# Recognition of an N-acetyltransferase by a designed nanobody

The starting design was a 119-residue nanobody (VHH) set against an N-acetyltransferase from an Acholeplasmataceae bacterium, possibly one domain of that protein. All structures and binding effects described here were computed, and none is an experimental finding.

Target: MIKIQHQMISYELDEKVVGFITFPLIKDGVVNINQTFTHTSHRGKGIAKELMDALYIHLKENNLKAVLNCSYAVKYFERYEEKKDVLA

Starting design: EVQLLESGGGLVQPGGSLRLSCAASGRIFRIYYMAWFRQAPGKERELVSEINEDGSSRYADSVKGRFTISRDNSKNTLYLQMNSLKPEDTAVYYCNAKIWTDGLLWNYWGQGTLVTVSS

Folding the sequences together gives this model.
């Protein structure tokens, strides 16, 4: 289950958080996507992509822009160029 | 093992103040996220306030300007200063945290502390 909380989006299985992304606000309307994590037991199952897809929708719905400071986020937006509309 | 323990609840008159505490104990490597939730009788649990590791915080509209969330990372303790209390603030208040321990990140909940606001 994906949960979006203050500046953090997580993939939770019961009480275990198996993946997450942090996106602290750096100025009005702009977040910094600065950390992604996927537990080694759950890598290769698309969890990081599911989190980024959900984060993208969240940014669009809340009129937020993002800067990128983690390698997975950079690669994600390089692969899905149509989603660069949320990049600051 | 990690535990969250709330304290500071009680009976208070409308307009009064209370300060809640939530102490995290056990083998704690890092606390990414902490929050206060509350549940009034017959209602669903609702988010009151949340705070991330760097102190950035967010509040439910119903408590903005009256409640202040804070955390002391050296004591692994979360606080909620509640001012200008109203009868509709009556609820059991729960501490929630995402805590890294034993190589994993876990959700924890406390058992709650009762706040009653009545004239």
């Amino acid at each position: 289950m994906i949960k979006i909380q203050h500046q953090m989006i997580s993939y939770e299985l019961d009480e275990k958080v198996v993946g997450f992304i942090t996106f602290p606000l750096i100025k009005d309307g702009v977040v910094n996507i600065n950390q992604t994590f996927t537990h080694t037991s759950h890598r290769g199952k698309g969890i990081a992509k599911e989190l980024m897809d959900a984060l993208y929708i969240h940014l669009k719905e809340n009129n937020l822009k993002a800067v990128l400071n983690c390698s997975y986020a950079v690669k994600y937006f390089e692969r899905y160029e149509e989603k660069k509309d949320v990049l600051a | 093992e990690v535990q969250l323990l709330e304290s500071g609840g009680g009976l208070v008159q409308p307009g009064g103040s209370l300060r809640l505490s939530c102490a995290a104990s056990g083998r704690i490597f890092r606390i990414y996220y902490m929050a206060w939730f509350r549940q009034a009788p017959g209602k669903e649990r609702e988010l009151v306030s949340e705070i991330n590791e760097d102190g950035s915080s967010r509040y439910a509209d119903s408590v903005k300007g009256r409640f202040t969330i804070s955390r002391d990372n050296s004591k692994n303790t979360l606080y909620l200063q509640m001012n200008s209390l109203k009868p509709e603030d009556t609820a059991v208040y729960y501490c929630n945290a995402k805590i890294w321990t034993d190589g994993l990140l876990w959700n924890y909940w406390g058992q709650g502390t009762l706040v009653t606001v009545s004239s």

Residues are numbered sequentially along each chain, not by an antibody scheme. The nanobody's CDR2 met the target loop bearing His6 and Gln7, while CDR1 rested on target Met8 and Phe20. In CDR3, Lys98 formed a salt bridge with target Glu12, Trp100 lay against Phe20 and Phe37, and Leu105 and Asn107 made backbone hydrogen bonds with Val17 and Glu15, respectively. All mutations were made in the nanobody, each round building on the best design so far.

Round 1. The binder carrying Ser56Arg showed a predicted loss of affinity relative to the starting design. Ser56, in CDR2, had hydrogen-bonded to target His6 and Gln7, whereas the variant could not be placed reliably. A long, charged side chain may be ill suited to such close-range bonding. The mutation was dropped.

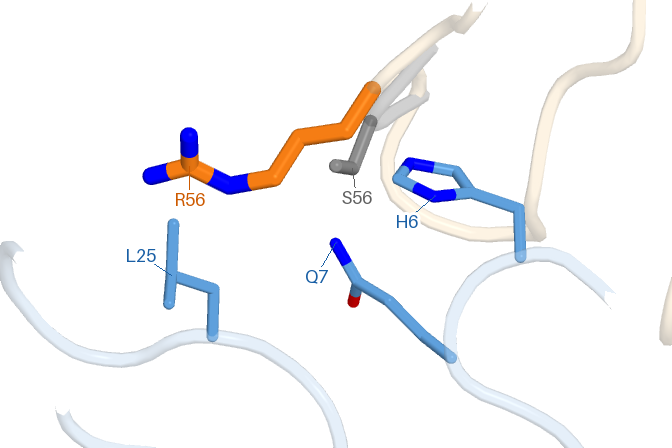
Ser56Arg near target His6, Gln7 and Leu25, with the old side chain gray, the new one orange and target residues blue. These views use one predicted model apiece and draw its polar contacts as dashes; the text follows the consensus of the predictions, so the two can differ.

Round 2. Ser56Tyr with Trp106Tyr appeared to impair modelled binding and was discarded. The pair replaced the serine bonded to target His6 and Gln7 and shrank the CDR3 ring lying against Glu15 and Lys16. No dependable pose emerged, and either mutation could have been responsible.

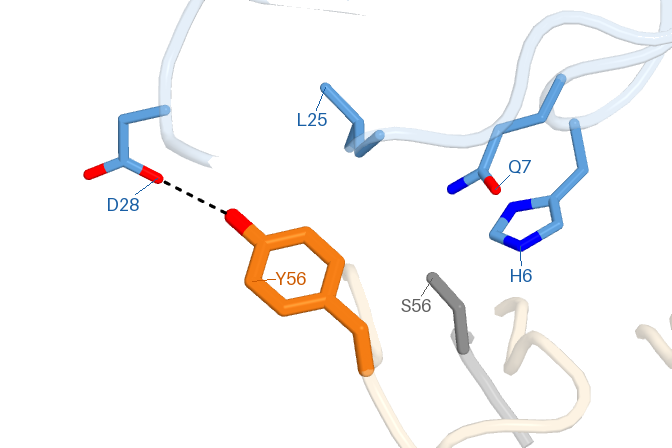
Ser56Tyr beside target His6, Gln7, Leu25 and Asp28.

Round 3. By the calculation, Arg58Tyr with Gly103Ser appeared to boost binding, and both were carried forward. In CDR2, Arg58 had only leaned on target His6; tyrosine hydrogen-bonded to it and lay against Gln7 as well. In CDR3, Ser103 made a backbone hydrogen bond to target His39, where glycine had no lasting contact. Binder Glu50 and Asn52 also gained bonds to the Gln7 backbone, although Ser56 lost its bond to His6. Both mutations added contacts, so the credit could not be divided.

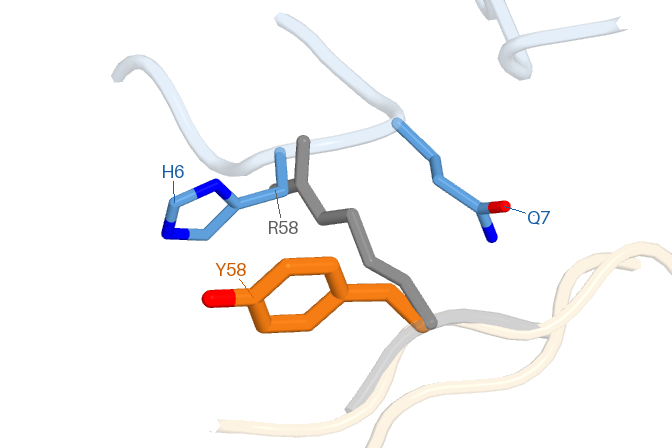
Arg58Tyr with target His6 and Gln7, the old binder laid onto the new pose.

Round 4. The predicted affinity of the Glu53Ala and Leu104Phe variant came out about even with the best design so far, which was retained. Alanine gave up the CDR2 hydrogen bond to target Gln35, while phenylalanine in CDR3 touched Lys16 as well as His39, which leucine had already reached. Binder Asn107 lost a bond to target Glu12. Gains and losses may have cancelled.

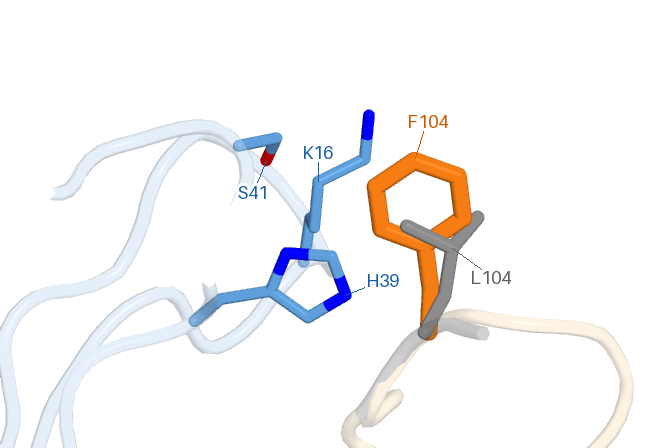
Leu104Phe among target Lys16, His39 and Ser41.

Round 5. The binder carrying Ile51Leu showed a large predicted loss of affinity and was set aside. Ile51 had only grazed target Gln7, so its contacts did not explain why the variant lacked a credible pose. Its branching close to the backbone may have supported the shape of CDR2.

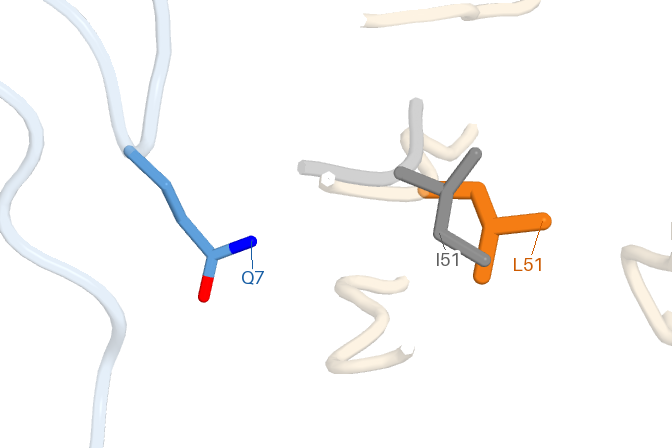
Ile51Leu near target Gln7.

Round 6. Asp54Ser with Leu104Asp appeared to impair computed binding, and neither was kept. Asp54, in CDR2, had hydrogen-bonded to target Asn34, and Leu104 had rested on His39; the variant's position was uncertain. A short, charged side chain is a poor substitute for leucine in nonpolar packing, but the change at 54 may also have counted.

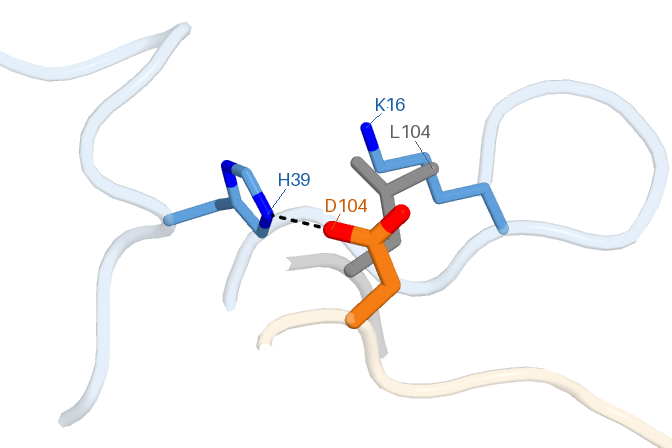
Leu104Asp with target Lys16 and His39.

Round 7. In the model, Leu104Met appeared to boost binding, and it joined the best design so far. Methionine kept the contact with target His39 and added Lys16, although binder Asn107 lost its bond to Glu12. A long, flexible, nonpolar side chain plausibly fitted between the histidine ring and the lysine's hydrocarbon stem. Phenylalanine had reached both without a net gain, but in company with Glu53Ala.

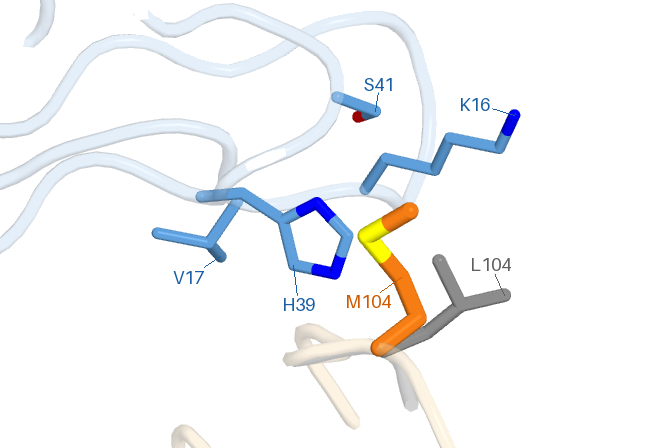
Leu104Met among target Lys16, Val17, His39 and Ser41.

Round 8. The Tyr33Leu variant came out behind the best design so far in predicted affinity and was not pursued. Either side chain at this CDR1 position lay on target Met8. With leucine, binder Glu50 and Lys98 gained hydrogen bonds to target Gln5, but Asn52 lost its packing on Gln7 and its bond to that residue's backbone. The aromatic ring may have helped to seat CDR2.

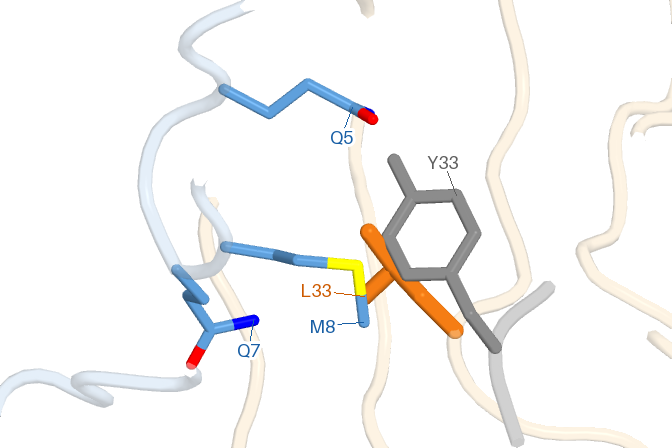
Tyr33Leu beside target Gln5, Gln7 and Met8.

Round 9. The binder carrying Ser57Thr and Met104Leu showed a predicted loss of affinity, and both were dropped. CDR2 position 57 only brushed target Gln7, before and after. Leucine held His39 but gave up Lys16, while binder Asn107 gained a hydrogen bond to target Glu15. Given round 7, the reversion at 104 was the likelier cause.

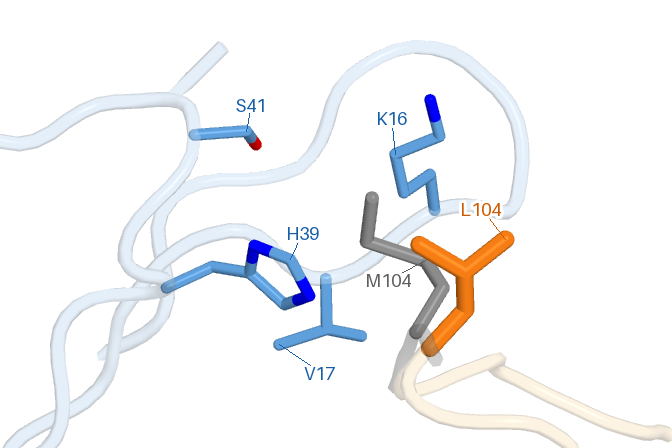
Met104Leu among target Lys16, Val17, His39 and Ser41.

Round 10. Asp54Tyr appeared to impair modelled binding severely and was rejected. Asp54 made only marginal contact with target Asn34 at this stage, yet the variant had no trustworthy pose. That contact hardly explained the result; aspartate often stabilizes tight turns and may have done so in CDR2.

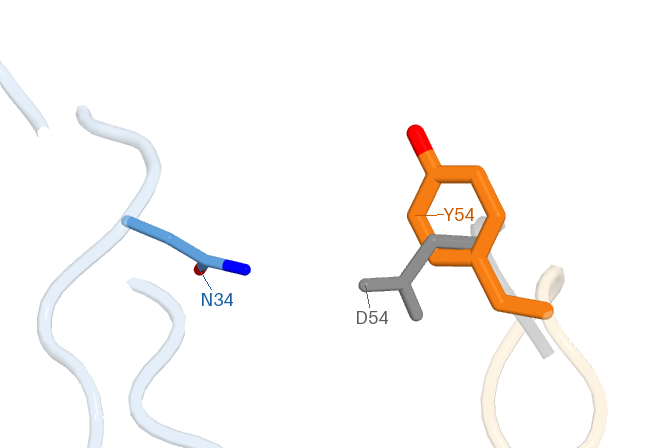
Asp54Tyr near target Asn34.

Round 11. By the calculation, Tyr58Arg with Leu105Met appeared to compromise binding heavily, and neither was retained. Arginine touched target His6 but lost the hydrogen bond to it and the contact with Gln7. Methionine preserved the backbone bond to Val17 but exchanged Phe37 for Met8. Binder Glu50 also let go of Gln7, and new contacts from Tyr32 and Ser56 apparently did not compensate. The two mutations' effects could not be separated.

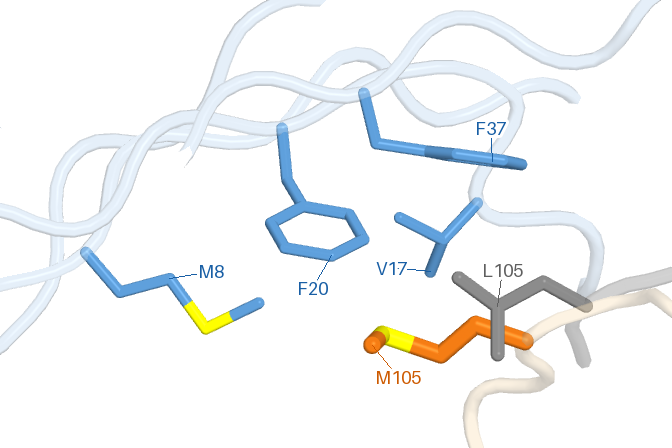
Leu105Met among target Met8, Val17, Phe20 and Phe37.

Round 12. The Ser56Tyr and Lys98Arg variant came out far behind the best design so far in predicted affinity and was discarded. Ser56 had made a backbone hydrogen bond with target Gln7 and touched Pro24, while Lys98 had lain across Met8 and Val17 and paired with Glu12. No reliable pose was found. Arginine kept the charge but has a broader tip, and added bulk at either site may have interfered.

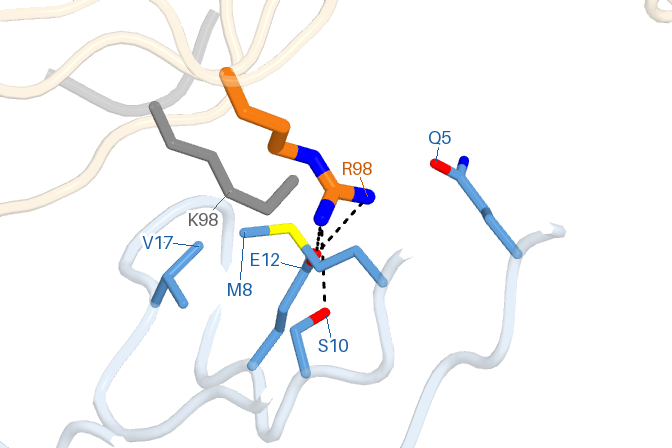
Lys98Arg with target Gln5, Met8, Ser10, Glu12 and Val17.

Round 13. The binder carrying Leu105Pro showed a large predicted loss of affinity and went no further. Leu105 had paired its backbone with target Val17 and set its side chain against Val17, Phe20 and Phe37. Proline has no amide hydrogen and little reach, so it probably disrupted both roles, and the variant had no convincing placement.

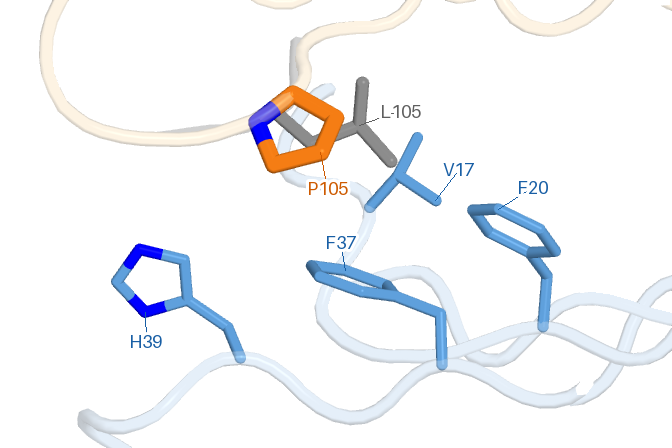
Leu105Pro beside target Val17, Phe20, Phe37 and His39.

Round 14. Tyr58Phe with Asn107Ala appeared to impair computed binding greatly, and the pair was dropped. Phenylalanine lacked the hydroxyl that presumably bonded to target His6. Asn107 had bonded to Glu15 through its backbone, which alanine could in principle also do. With the pose unresolved, neither mutation could be singled out.

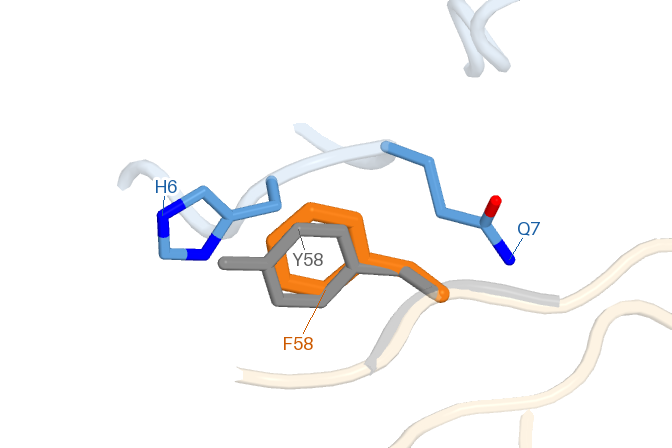
Tyr58Phe with target His6 and Gln7, the variant laid onto the earlier design's pose.

Round 15. In the model, Tyr58Thr with Asn107Tyr appeared to compromise binding sharply, and neither was adopted. Threonine offered a hydroxyl without the ring that had covered target His6 and Gln7, and tyrosine added bulk where Asn107 had paired with Glu15. Either might account for the lack of a well-defined pose.

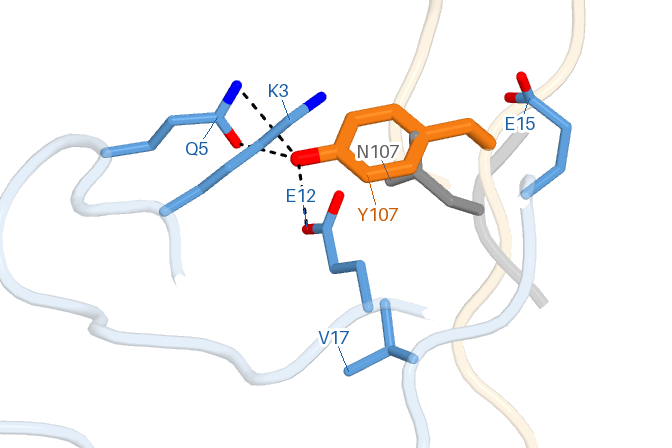
Asn107Tyr near target Lys3, Gln5, Glu12, Glu15 and Val17.

Round 16. The Glu50Tyr and Asn52Gln variant came out far behind the best design so far in predicted affinity and was set aside. Glu50 had hydrogen-bonded to the backbone of target His6 and Gln7, and Asn52 to both the backbone and side chain of Gln7. The variant could not be positioned with confidence. Hydrogen bonds depend closely on distance and angle, and the larger side chains probably upset that geometry.

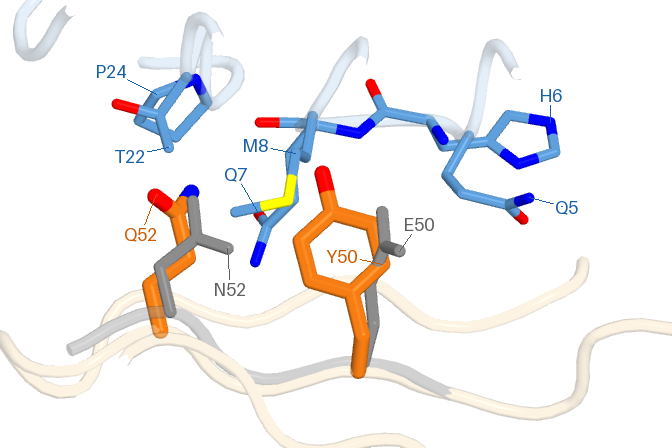
Glu50Tyr and Asn52Gln with target Gln5, His6, Gln7, Met8, Thr22 and Pro24, the variant laid onto the earlier design's pose.

Round 17. The binder carrying Ser57Ile and Thr101Ser showed a predicted gain in affinity, and both were kept. Position 57 still only skimmed target Gln7, and neither threonine nor serine at 101, in CDR3, made persistent contact with the target. The contacts did not explain the gain, and neither mutation was tested alone.

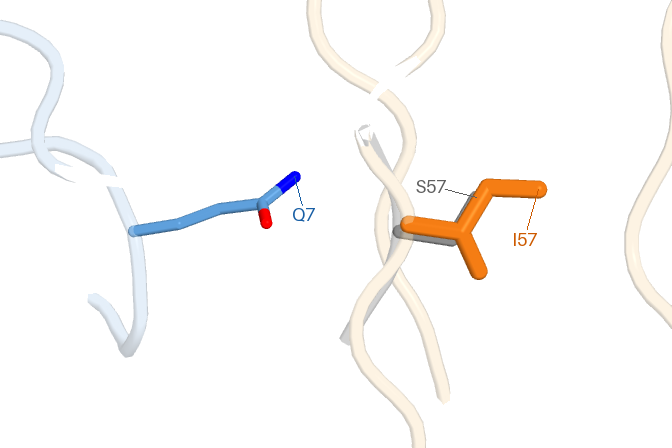
Ser57Ile near target Gln7.

The best design overall combined Ser57Ile, Arg58Tyr, Thr101Ser, Gly103Ser and Leu104Met. Its interface was modelled with confidence, and its predicted binding was far better than that of the starting design.

Final design: EVQLLESGGGLVQPGGSLRLSCAASGRIFRIYYMAWFRQAPGKERELVSEINEDGSIYYADSVKGRFTISRDNSKNTLYLQMNSLKPEDTAVYYCNAKIWSDSMLWNYWGQGTLVTVSS

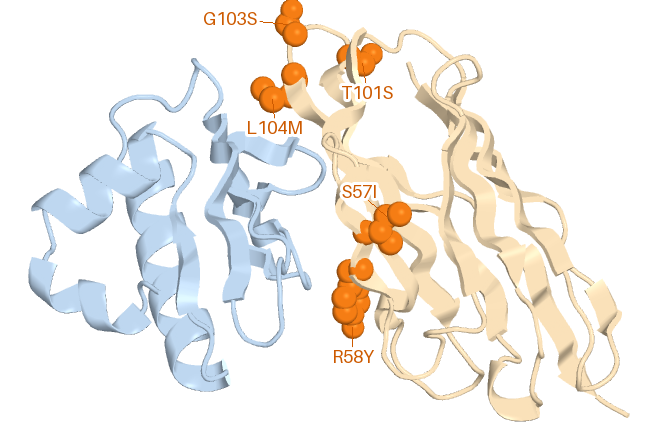
The whole final complex, target pale blue and binder pale orange, with side chains that differ from the start as orange spheres.

At the target's His6 and Gln7 loop, the predictions favored closely fitted polar side chains on the binder: Glu50, Asn52 and a small Ser56. Tyr58 was favored beside His6, although it was only tested in paired mutations and its hydrogen bond was absent from the final model. Nearby, the aromatic Tyr33 was preferred on target Met8.

Along CDR3, they favored backbone pairing with target Val17 and Glu15 through Leu105 and Asn107, and a lysine at 98 facing Glu12. Nonpolar side chains carried the packing: Leu105 on target Val17, Phe20 and Phe37, the unvaried Trp100 on Phe37 and His39, and a flexible Met104 on Lys16 and His39.

The predictions argued against proline at 105, bulky residues at 54 or 56 and, less certainly, aspartate at 104 or enlarging 50, 52 or 98. They also favored leaving Ile51 in place, even though it scarcely met the target.